The binder, an antibody Fv, covered a mostly helical face of FliS, a flagellar secretion chaperone from Gammaproteobacteria. On that face, phenylalanines and aliphatic side chains lay interspersed with several aspartates, so a partner had both greasy surface and negative charge to deal with. Nothing here was measured at the bench: all structures and effects on binding were computed.

Target sequence: MYNKGLKAYASVGVSNQVVTADPYRVIQMLLQGALDKMAYAKGAIERKDFAAKAENLTKSVAIVNALQDALDMDVKAEVTNNLFDLYSFIIDQLTDVSVDNDITKLEETMFVLRQIKEGWDAIPVSAREEGLRMQAERQAAGA

Starting design: VH: QITLKESGPTLVKPTQTLTLTCTFSGFSLSTSGVNVSWIRQPPGKALEWLASIFLKEYKSYNPSLKSRLTVTKDTSKNQVVLTMTNMDPVDTATYYCARKVSPSRFYWGQGTLVTVSS VL: DIQMTQSPSSLSTSVGDRVTITCRASQDISKRLAWYQQKPGKAPKLLIYDASTLESGVASRFSGSGSGTDFTFTISSLQPEDVATYFCQQHKYQRLTFGQGTKLEIK

Folding the sequences together gives this model.
Amino acid sequence: MYNKGLKAYASVGVSNQVVTADPYRVIQMLLQGALDKMAYAKGAIERKDFAAKAENLTKSVAIVNALQDALDMDVKAEVTNNLFDLYSFIIDQLTDVSVDNDITKLEETMFVLRQIKEGWDAIPVSAREEGLRMQAERQAAGA
Amino acid sequence: QITLKESGPTLVKPTQTLTLTCTFSGFSLSTSGVNVSWIRQPPGKALEWLASIFLKEYKSYNPSLKSRLTVTKDTSKNQVVLTMTNMDPVDTATYYCARKVSPSRFYWGQGTLVTVSS
Amino acid sequence: DIQMTQSPSSLSTSVGDRVTITCRASQDISKRLAWYQQKPGKAPKLLIYDASTLESGVASRFSGSGSGTDFTFTISSLQPEDVATYFCQQHKYQRLTFGQGTKLEIK
């Protein structure tokens, strides 16, 4: 069970201000959207469609920037700083892939973001009302 | 009160391997996902980032030096260790470890001067 | 790599003068920029983080501004103890990069 508010976005008021609907679902959609763009970029690299690769990597970086910007850095929690660092790492890796077309690096980057998304998806709807427990720290012991 | 201290040899011969240690006090690496970077400064020159390690074991390396660098975490000794192979006189610099505490904020160790000379 | 271009490379001015140093990033780094002071033989000392936030214990004559790619560091009234090298550092990306520094001297 993931604890309350330790998912940085669920505990931060900024995410509630940027959406007209459920902020949990908005973050979930952004995480999936970034992964989808990375997958499209991977396919584009494999078929040597470098225009499509560039387009999809640029869109993925924009989404990850939005996820990072949505973090409430006024919440001085270890999990918030860790997510910031993971998003910074992901952005660096995607920037390198846009230059070197390294599919292995792209796959490793997708794995990191998928770990963040799996932690987010594992929050039961009822658990948002009672808080979140298991987070990047506990799952980061495995990641 | 968290502190960082670099330690290692002050003189290294060309081709030898440099091993530097950053030791933490007042903080446990085993229980925290800390971001630690190694940065060097040749005399009279700009700072140059070498490597970072954070969370459990995510690592990043300066691409121009990647083949020569290894960064590891030793939680039992509360240390972060940098290894740099095939040292050359141009690698003479003050080597720092630094801990990231927020997006733009780092706390730096005092640094250790490493001279590479025959 | 994000290049940080700092200007000027050196500056000589008088006690009491206003000092302005600029730093330009090769791409957007939001407010992910710090300013440091470094005296000979010493580790860098953080003055300003997140572009404009003054570090605790740092004199109020130091300030910073900017966002995106263009950043400015200001000393409102230069004091003798401010003789040092000053540089910027970005941390938008995991690969840290630094300005080459501005050596500040008193005439």

Numbering runs sequentially along each chain rather than following an antibody scheme. Binder residues are labelled heavy or light. Each design was built on, and compared with, the best one so far, called the incumbent.

## Design 1: light S30N and R32Y

For the light S30N and R32Y variant, predicted affinity improved greatly. In CDR-L1, light Arg32 had formed a salt bridge with target Asp69 and rested against target Phe84, while light Ser30 had no lasting contact. Afterwards the work was divided: light Asn30 hydrogen-bonded to the aspartate and light Tyr32 lay against the phenylalanine. Light Gln94 also gained a hydrogen bond to the backbone of target Asp85.

Giving the carboxylate an amide and the ring an aromatic neighbour plausibly suited both, though neither edit could be credited alone. Both were carried forward.

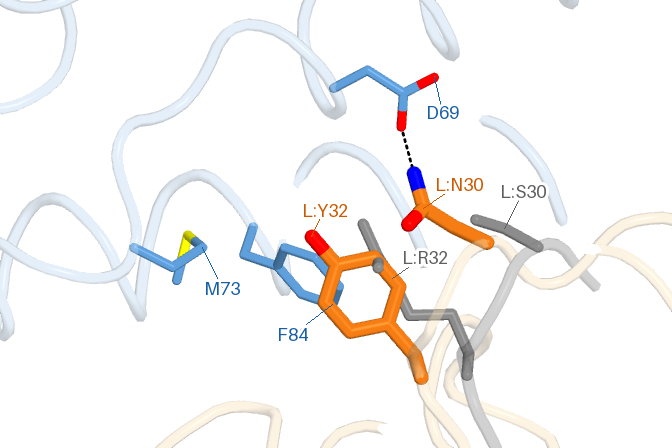
Light S30N and R32Y beside target Asp69, Met73 and Phe84, with old side chains gray, new ones orange and target residues blue. These views use one predicted model apiece and draw its polar contacts as dashes; the discussion ignores those that don't recur across predictions.

## Design 2: heavy F54Y and V101T

The binder bearing heavy F54Y and V101T was predicted to underperform the incumbent. Heavy Phe54, in CDR-H2, had touched target Asp85, Leu86 and Phe89, whereas tyrosine kept only the last. In CDR-H3, the backbone hydrogen bond from heavy Val101 to target Asn81 vanished with threonine, and light Gln94 also came off target Phe89. The tyrosine hydroxyl may have been awkward to bury, but either edit could have been responsible. Neither was kept.

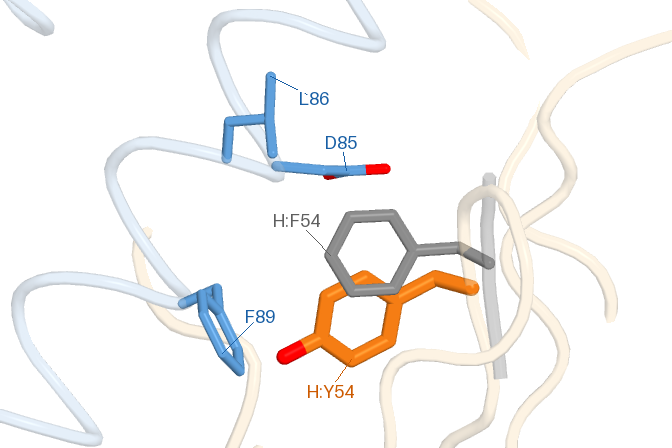
Heavy F54Y with target Asp85, Leu86 and Phe89.

## Design 3: heavy F54L

With heavy F54L, the binder was modelled to bind about as strongly as the incumbent. Leucine still reached target Asp85 and Phe89 but missed Leu86, and light Gln94 lost its contacts with the target's Asp85 backbone and Phe89. A smaller hydrophobic side chain apparently sufficed despite those losses. Phenylalanine stayed.

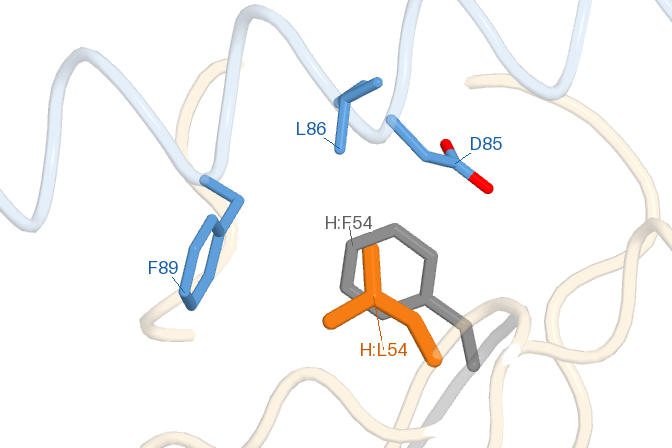
Heavy F54L with target Asp85, Leu86 and Phe89.

## Design 4: light Y93R

The light Y93R variant was predicted to bind the target better. Light Tyr93, in CDR-L3, had leaned on target Ile91. Arginine preserved that contact, lay against target Asp92 as well and formed a salt bridge with it. The likely advantage was that arginine offered both a hydrocarbon stem for the isoleucine and a positive tip for the acid. This design became the incumbent.

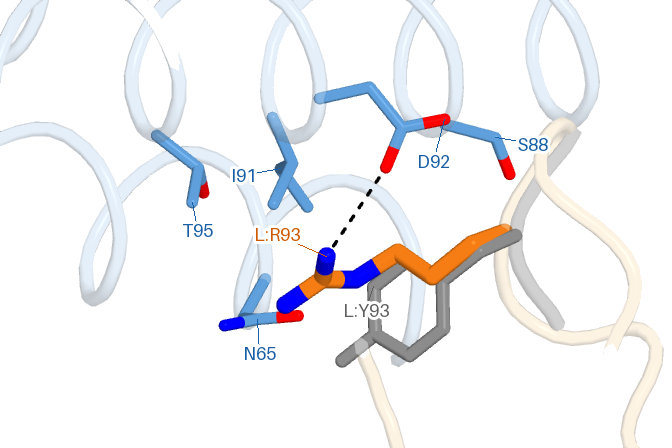
Light Y93R among target Asn65, Ser88, Ile91, Asp92 and Thr95.

## Design 5: heavy V101Q

Heavy V101Q left the predicted hold on the target much as it was. In this incumbent, heavy Val101 only grazed target Asn81, and glutamine did no more. The longer, polar side chain found no new partner, which suggested a position peripheral to the interface. The edit was dropped.

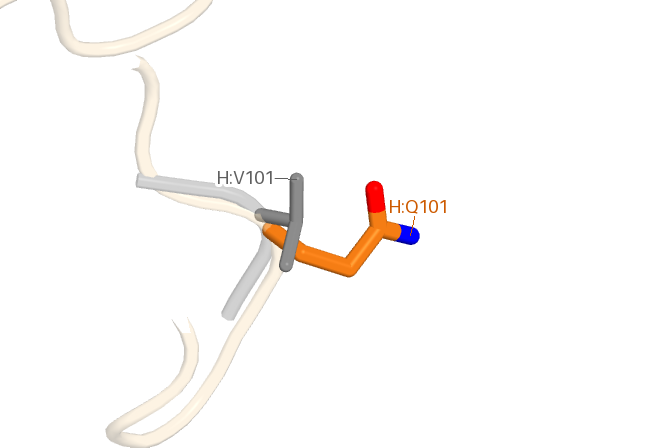
Heavy V101Q, with no target residue near enough to draw.

## Design 6: light Y32G

Under light Y32G, computed affinity went down. Glycine left nothing to cover target Phe84, and the losses spread: light Asn30 and Lys92 gave up hydrogen bonds to target Asp69 and Gln68, respectively, and light Arg93 lost its salt bridge to target Asp92. The tyrosine ring therefore seemed to steady the surrounding light-chain loops as well as supplying its own contact. It was retained.

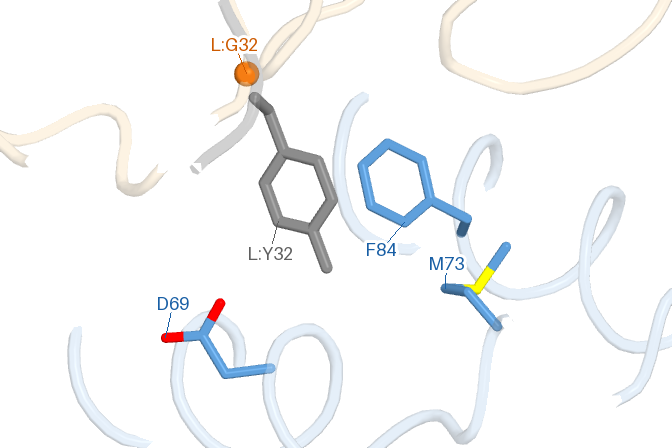
Light Y32G beside target Asp69, Met73 and Phe84.

## Design 7: heavy K100Q

For the heavy K100Q variant, predicted affinity declined sharply. Heavy Lys100, in CDR-H3, had formed a salt bridge with target Asp85. Neutral glutamine made no stable contact, and the binder settled on the target in a different pose. That charge pair probably helped fix the orientation, since covering a carboxylate is costly without a good partner for it. Lysine stayed.

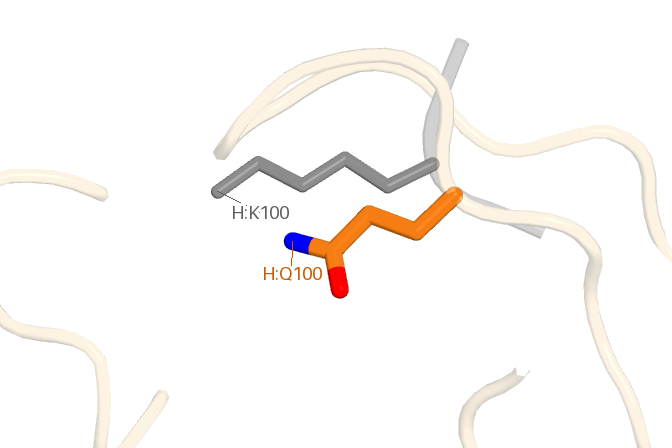
Heavy K100Q, with the old binder laid onto the new pose and no target residue near enough to draw.

## Design 8: heavy S60M

The binder bearing heavy S60M fell far short of the incumbent in the predictions. Heavy Ser60, in CDR-H2, had just brushed target Phe89. With methionine, the binder could not be placed reliably, so there were no new contacts to interpret. One possibility was that the larger side chain had no room beside the phenylalanine. The edit was discarded.

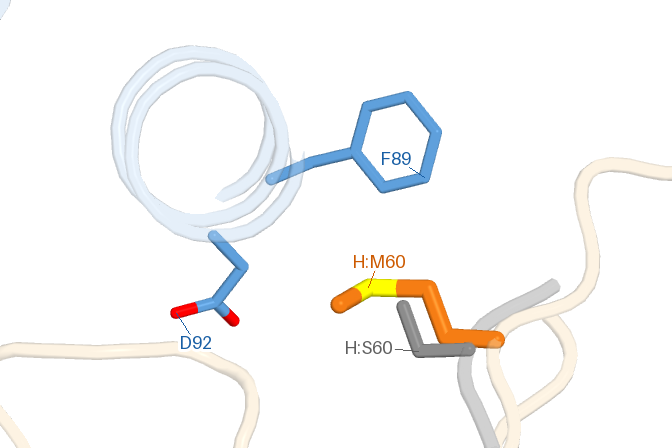
Heavy S60M laid onto the earlier design's pose, near target Phe89 and Asp92.

## Design 9: light H91S

With light H91S, the binder was computed to bind more strongly than the incumbent. Histidine and serine at this CDR-L3 position each made only glancing contact with target Phe84, so the contacts did not explain the gain. A smaller residue might have let nearby loops settle more comfortably, but that was conjecture. The edit was carried forward.

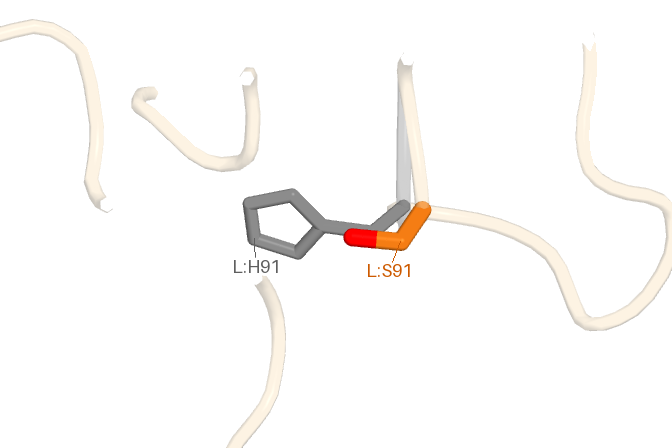
Light H91S, with no target residue close enough to appear.

## Design 10: heavy S32R

The heavy S32R variant was expected to bind about equally well. Heavy Ser32, in CDR-H1, had skimmed target Glu78, and arginine formed no lasting contact, although heavy Lys100 gained packing against target Asp85. Merely putting a positive charge near an acid did not produce a salt bridge, perhaps because both could remain solvated at the rim. The incumbent stood.

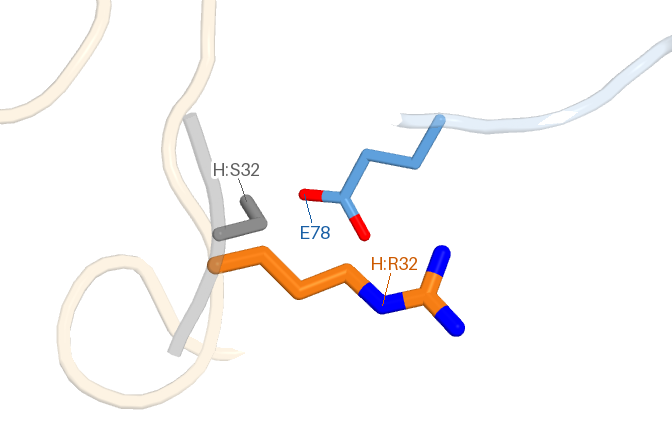
Heavy S32R near target Glu78.

## Design 11: heavy P103I and light Q94D

Heavy P103I with light Q94D left the modelled hold on the target looser. In CDR-H3, isoleucine covered target Met73 and Phe84 just as proline had. Light Gln94 had rested on target Ser88 and Phe89, hydrogen-bonded to the backbone of target Asp85, and bonded through its own backbone to target Asp92. Aspartate exchanged all that for a negative charge close to both acids.

Elsewhere, light Asn30 lost its bond to target Asp69, while heavy Lys100 and light Lys92 gained packing on target Asp85 and Phe84, respectively. Repulsion was the likeliest explanation, though the edits were never separated. Neither was kept.

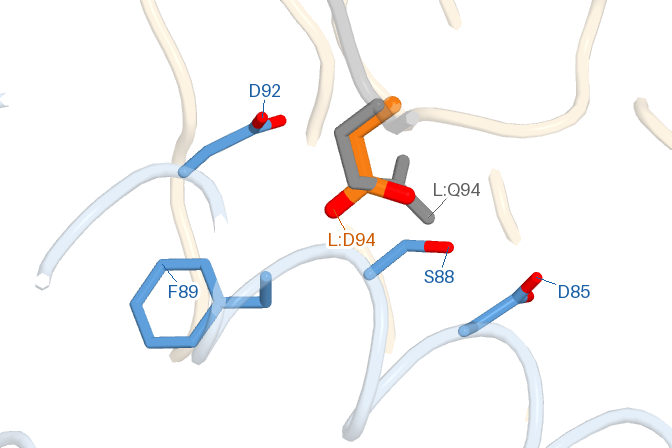
Light Q94D among target Asp85, Ser88, Phe89 and Asp92.

## Design 12: heavy F54L and Y58F

Under heavy F54L and Y58F, predicted affinity held steady. This time heavy Leu54 reached target Asp85, Leu86 and Phe89, and heavy Phe58 matched the tyrosine's contacts with target Leu86, Phe89 and Val112. Light Gln94 again let go of the target's Asp85 backbone and Phe89, while heavy Lys100 added packing on that aspartate. The hydroxyl of heavy Tyr58 looked dispensable, but the pair brought no advantage and was not adopted.

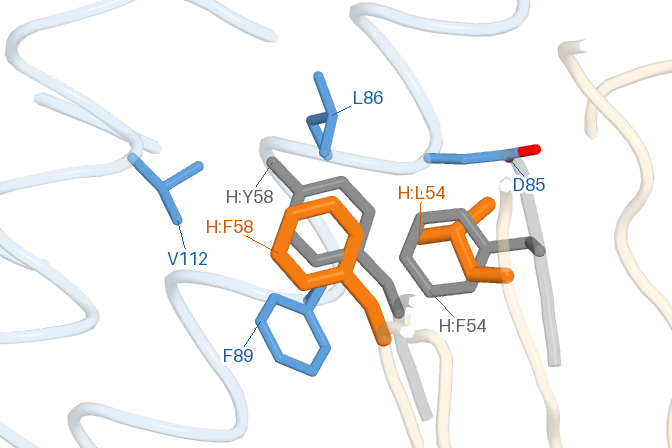
Heavy F54L and Y58F against target Asp85, Leu86, Phe89 and Val112.

## Design 13: heavy L55F

For the heavy L55F variant, computed affinity was essentially unchanged. Phenylalanine sat against target Asn82 and Leu86, as leucine had in CDR-H2. The backbone of heavy Gly33 gained a hydrogen bond to target Glu78, while heavy Phe54 slipped off target Leu86. The extra bulk seemed only to redistribute contacts, and leucine stayed.

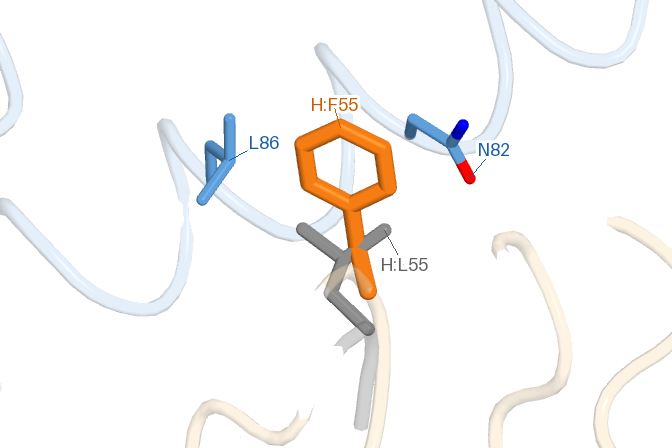
Heavy L55F beside target Asn82 and Leu86.

## Design 14: heavy L55V and Y58R

The binder bearing heavy L55V and Y58R was predicted to perform like the incumbent. Valine maintained the contacts with target Asn82 and Leu86, but arginine kept only target Val112, giving up Leu86 and Phe89. Heavy Phe54 also lost target Leu86, and the heavy Ser32 backbone gained a hydrogen bond to target Glu78. The contacts did not clearly explain why so much lost packing was tolerated. Neither edit was carried forward.

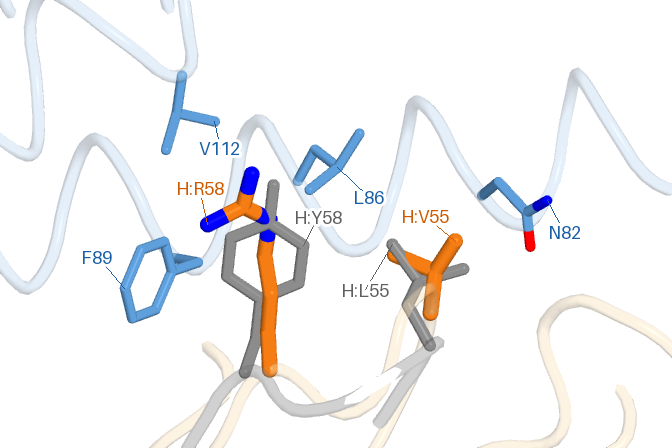
Heavy L55V and Y58R with target Asn82, Leu86, Phe89 and Val112.

## Design 15: heavy F54M

With heavy F54M, modelled binding was about as strong as the incumbent's. Methionine took over the ring's contacts with target Asp85, Leu86 and Phe89. Heavy Lys100 gained packing on that aspartate, while light Gln94 lost the bond to its backbone. Together with the leucine variants, this suggested that nonpolar bulk mattered more here than aromaticity. The incumbent remained.

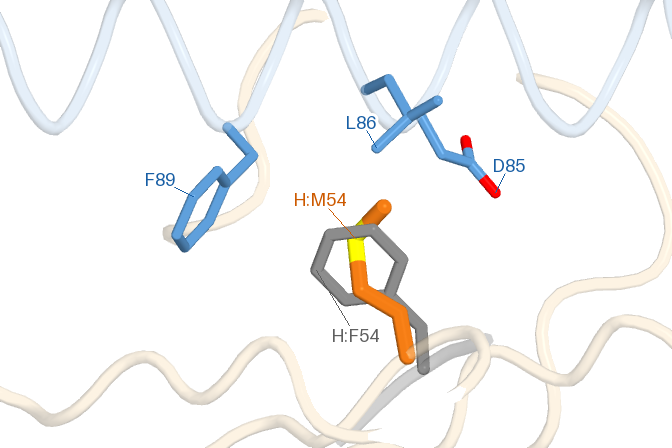
Heavy F54M against target Asp85, Leu86 and Phe89.

## Design 16: light N30Y and S91V

The light N30Y and S91V variant was predicted to bind the target worse. Light Tyr30 lost the asparagine's hydrogen bond to target Asp69 and found no replacement, while light Val91, like serine, hardly reached target Phe84. The missing bond was the visible suspect, but light position 91 had already mattered without any change in its contacts, so valine could have contributed. Both edits were dropped.

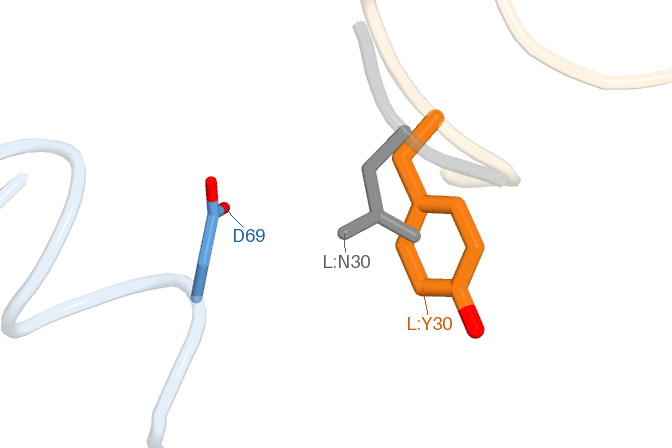
Light N30Y near target Asp69.

## Design 17: heavy L55H

Heavy L55H left the computed grip on the target about where it was. Histidine retained leucine's packing against target Asn82 and Leu86 and added a hydrogen bond to the asparagine, while heavy Phe54 lost touch with target Leu86. The new bond may have done little more than replace one to water. The edit was not kept.

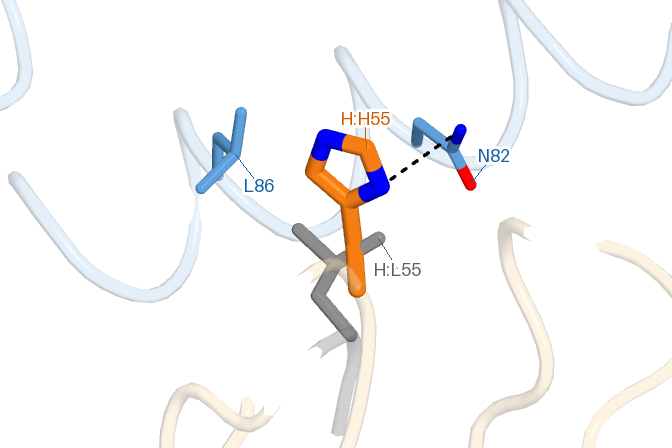
Heavy L55H beside target Asn82 and Leu86.

## The resulting binder

Design 9 was the best overall. It carried light S30N, R32Y, H91S and Y93R with an unchanged heavy chain, and was predicted to bind far better than the start, with a confidently modelled interface.

Final design: VH: QITLKESGPTLVKPTQTLTLTCTFSGFSLSTSGVNVSWIRQPPGKALEWLASIFLKEYKSYNPSLKSRLTVTKDTSKNQVVLTMTNMDPVDTATYYCARKVSPSRFYWGQGTLVTVSS VL: DIQMTQSPSSLSTSVGDRVTITCRASQDINKYLAWYQQKPGKAPKLLIYDASTLESGVASRFSGSGSGTDFTFTISSLQPEDVATYFCQQSKRQRLTFGQGTKLEIK

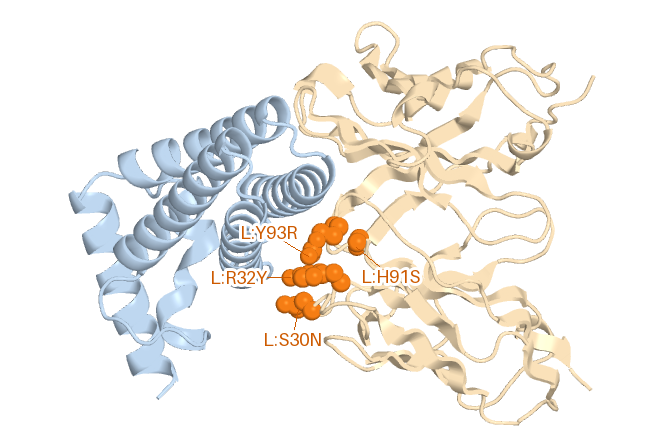
The whole final complex, with the target pale blue, the binder pale orange and side chains that differ from the start as orange spheres.

## What the target wanted

The predictions favored positive charges and hydrogen-bond donors facing the target's aspartates. Heavy Lys100 and Asn35 met target Asp85, light Asn30 and Lys92 met target Asp69, and light Arg95 paired with target Asp96. Arginine was preferred to tyrosine at light 93, against target Ile91 and Asp92, although its salt bridge did not persist in the final model. Light Gln94 supplied a neutral amide between the acids.

On the hydrophobic surface, the favored arrangement put an aromatic ring at light 32 against target Phe84, with heavy Pro103 alongside and a small serine at light 91. Heavy 54 suited a nonpolar side chain over target Phe89, whether phenylalanine, leucine or methionine, while heavy 55 and 58 tolerated more varied chemistry.

The clearest things to avoid were neutralizing heavy Lys100, putting a long side chain at heavy 60 and stripping the ring from light 32. On the weaker evidence of paired edits, the predictions also disfavored an acid at light 94 and tyrosine at light 30 or heavy 54.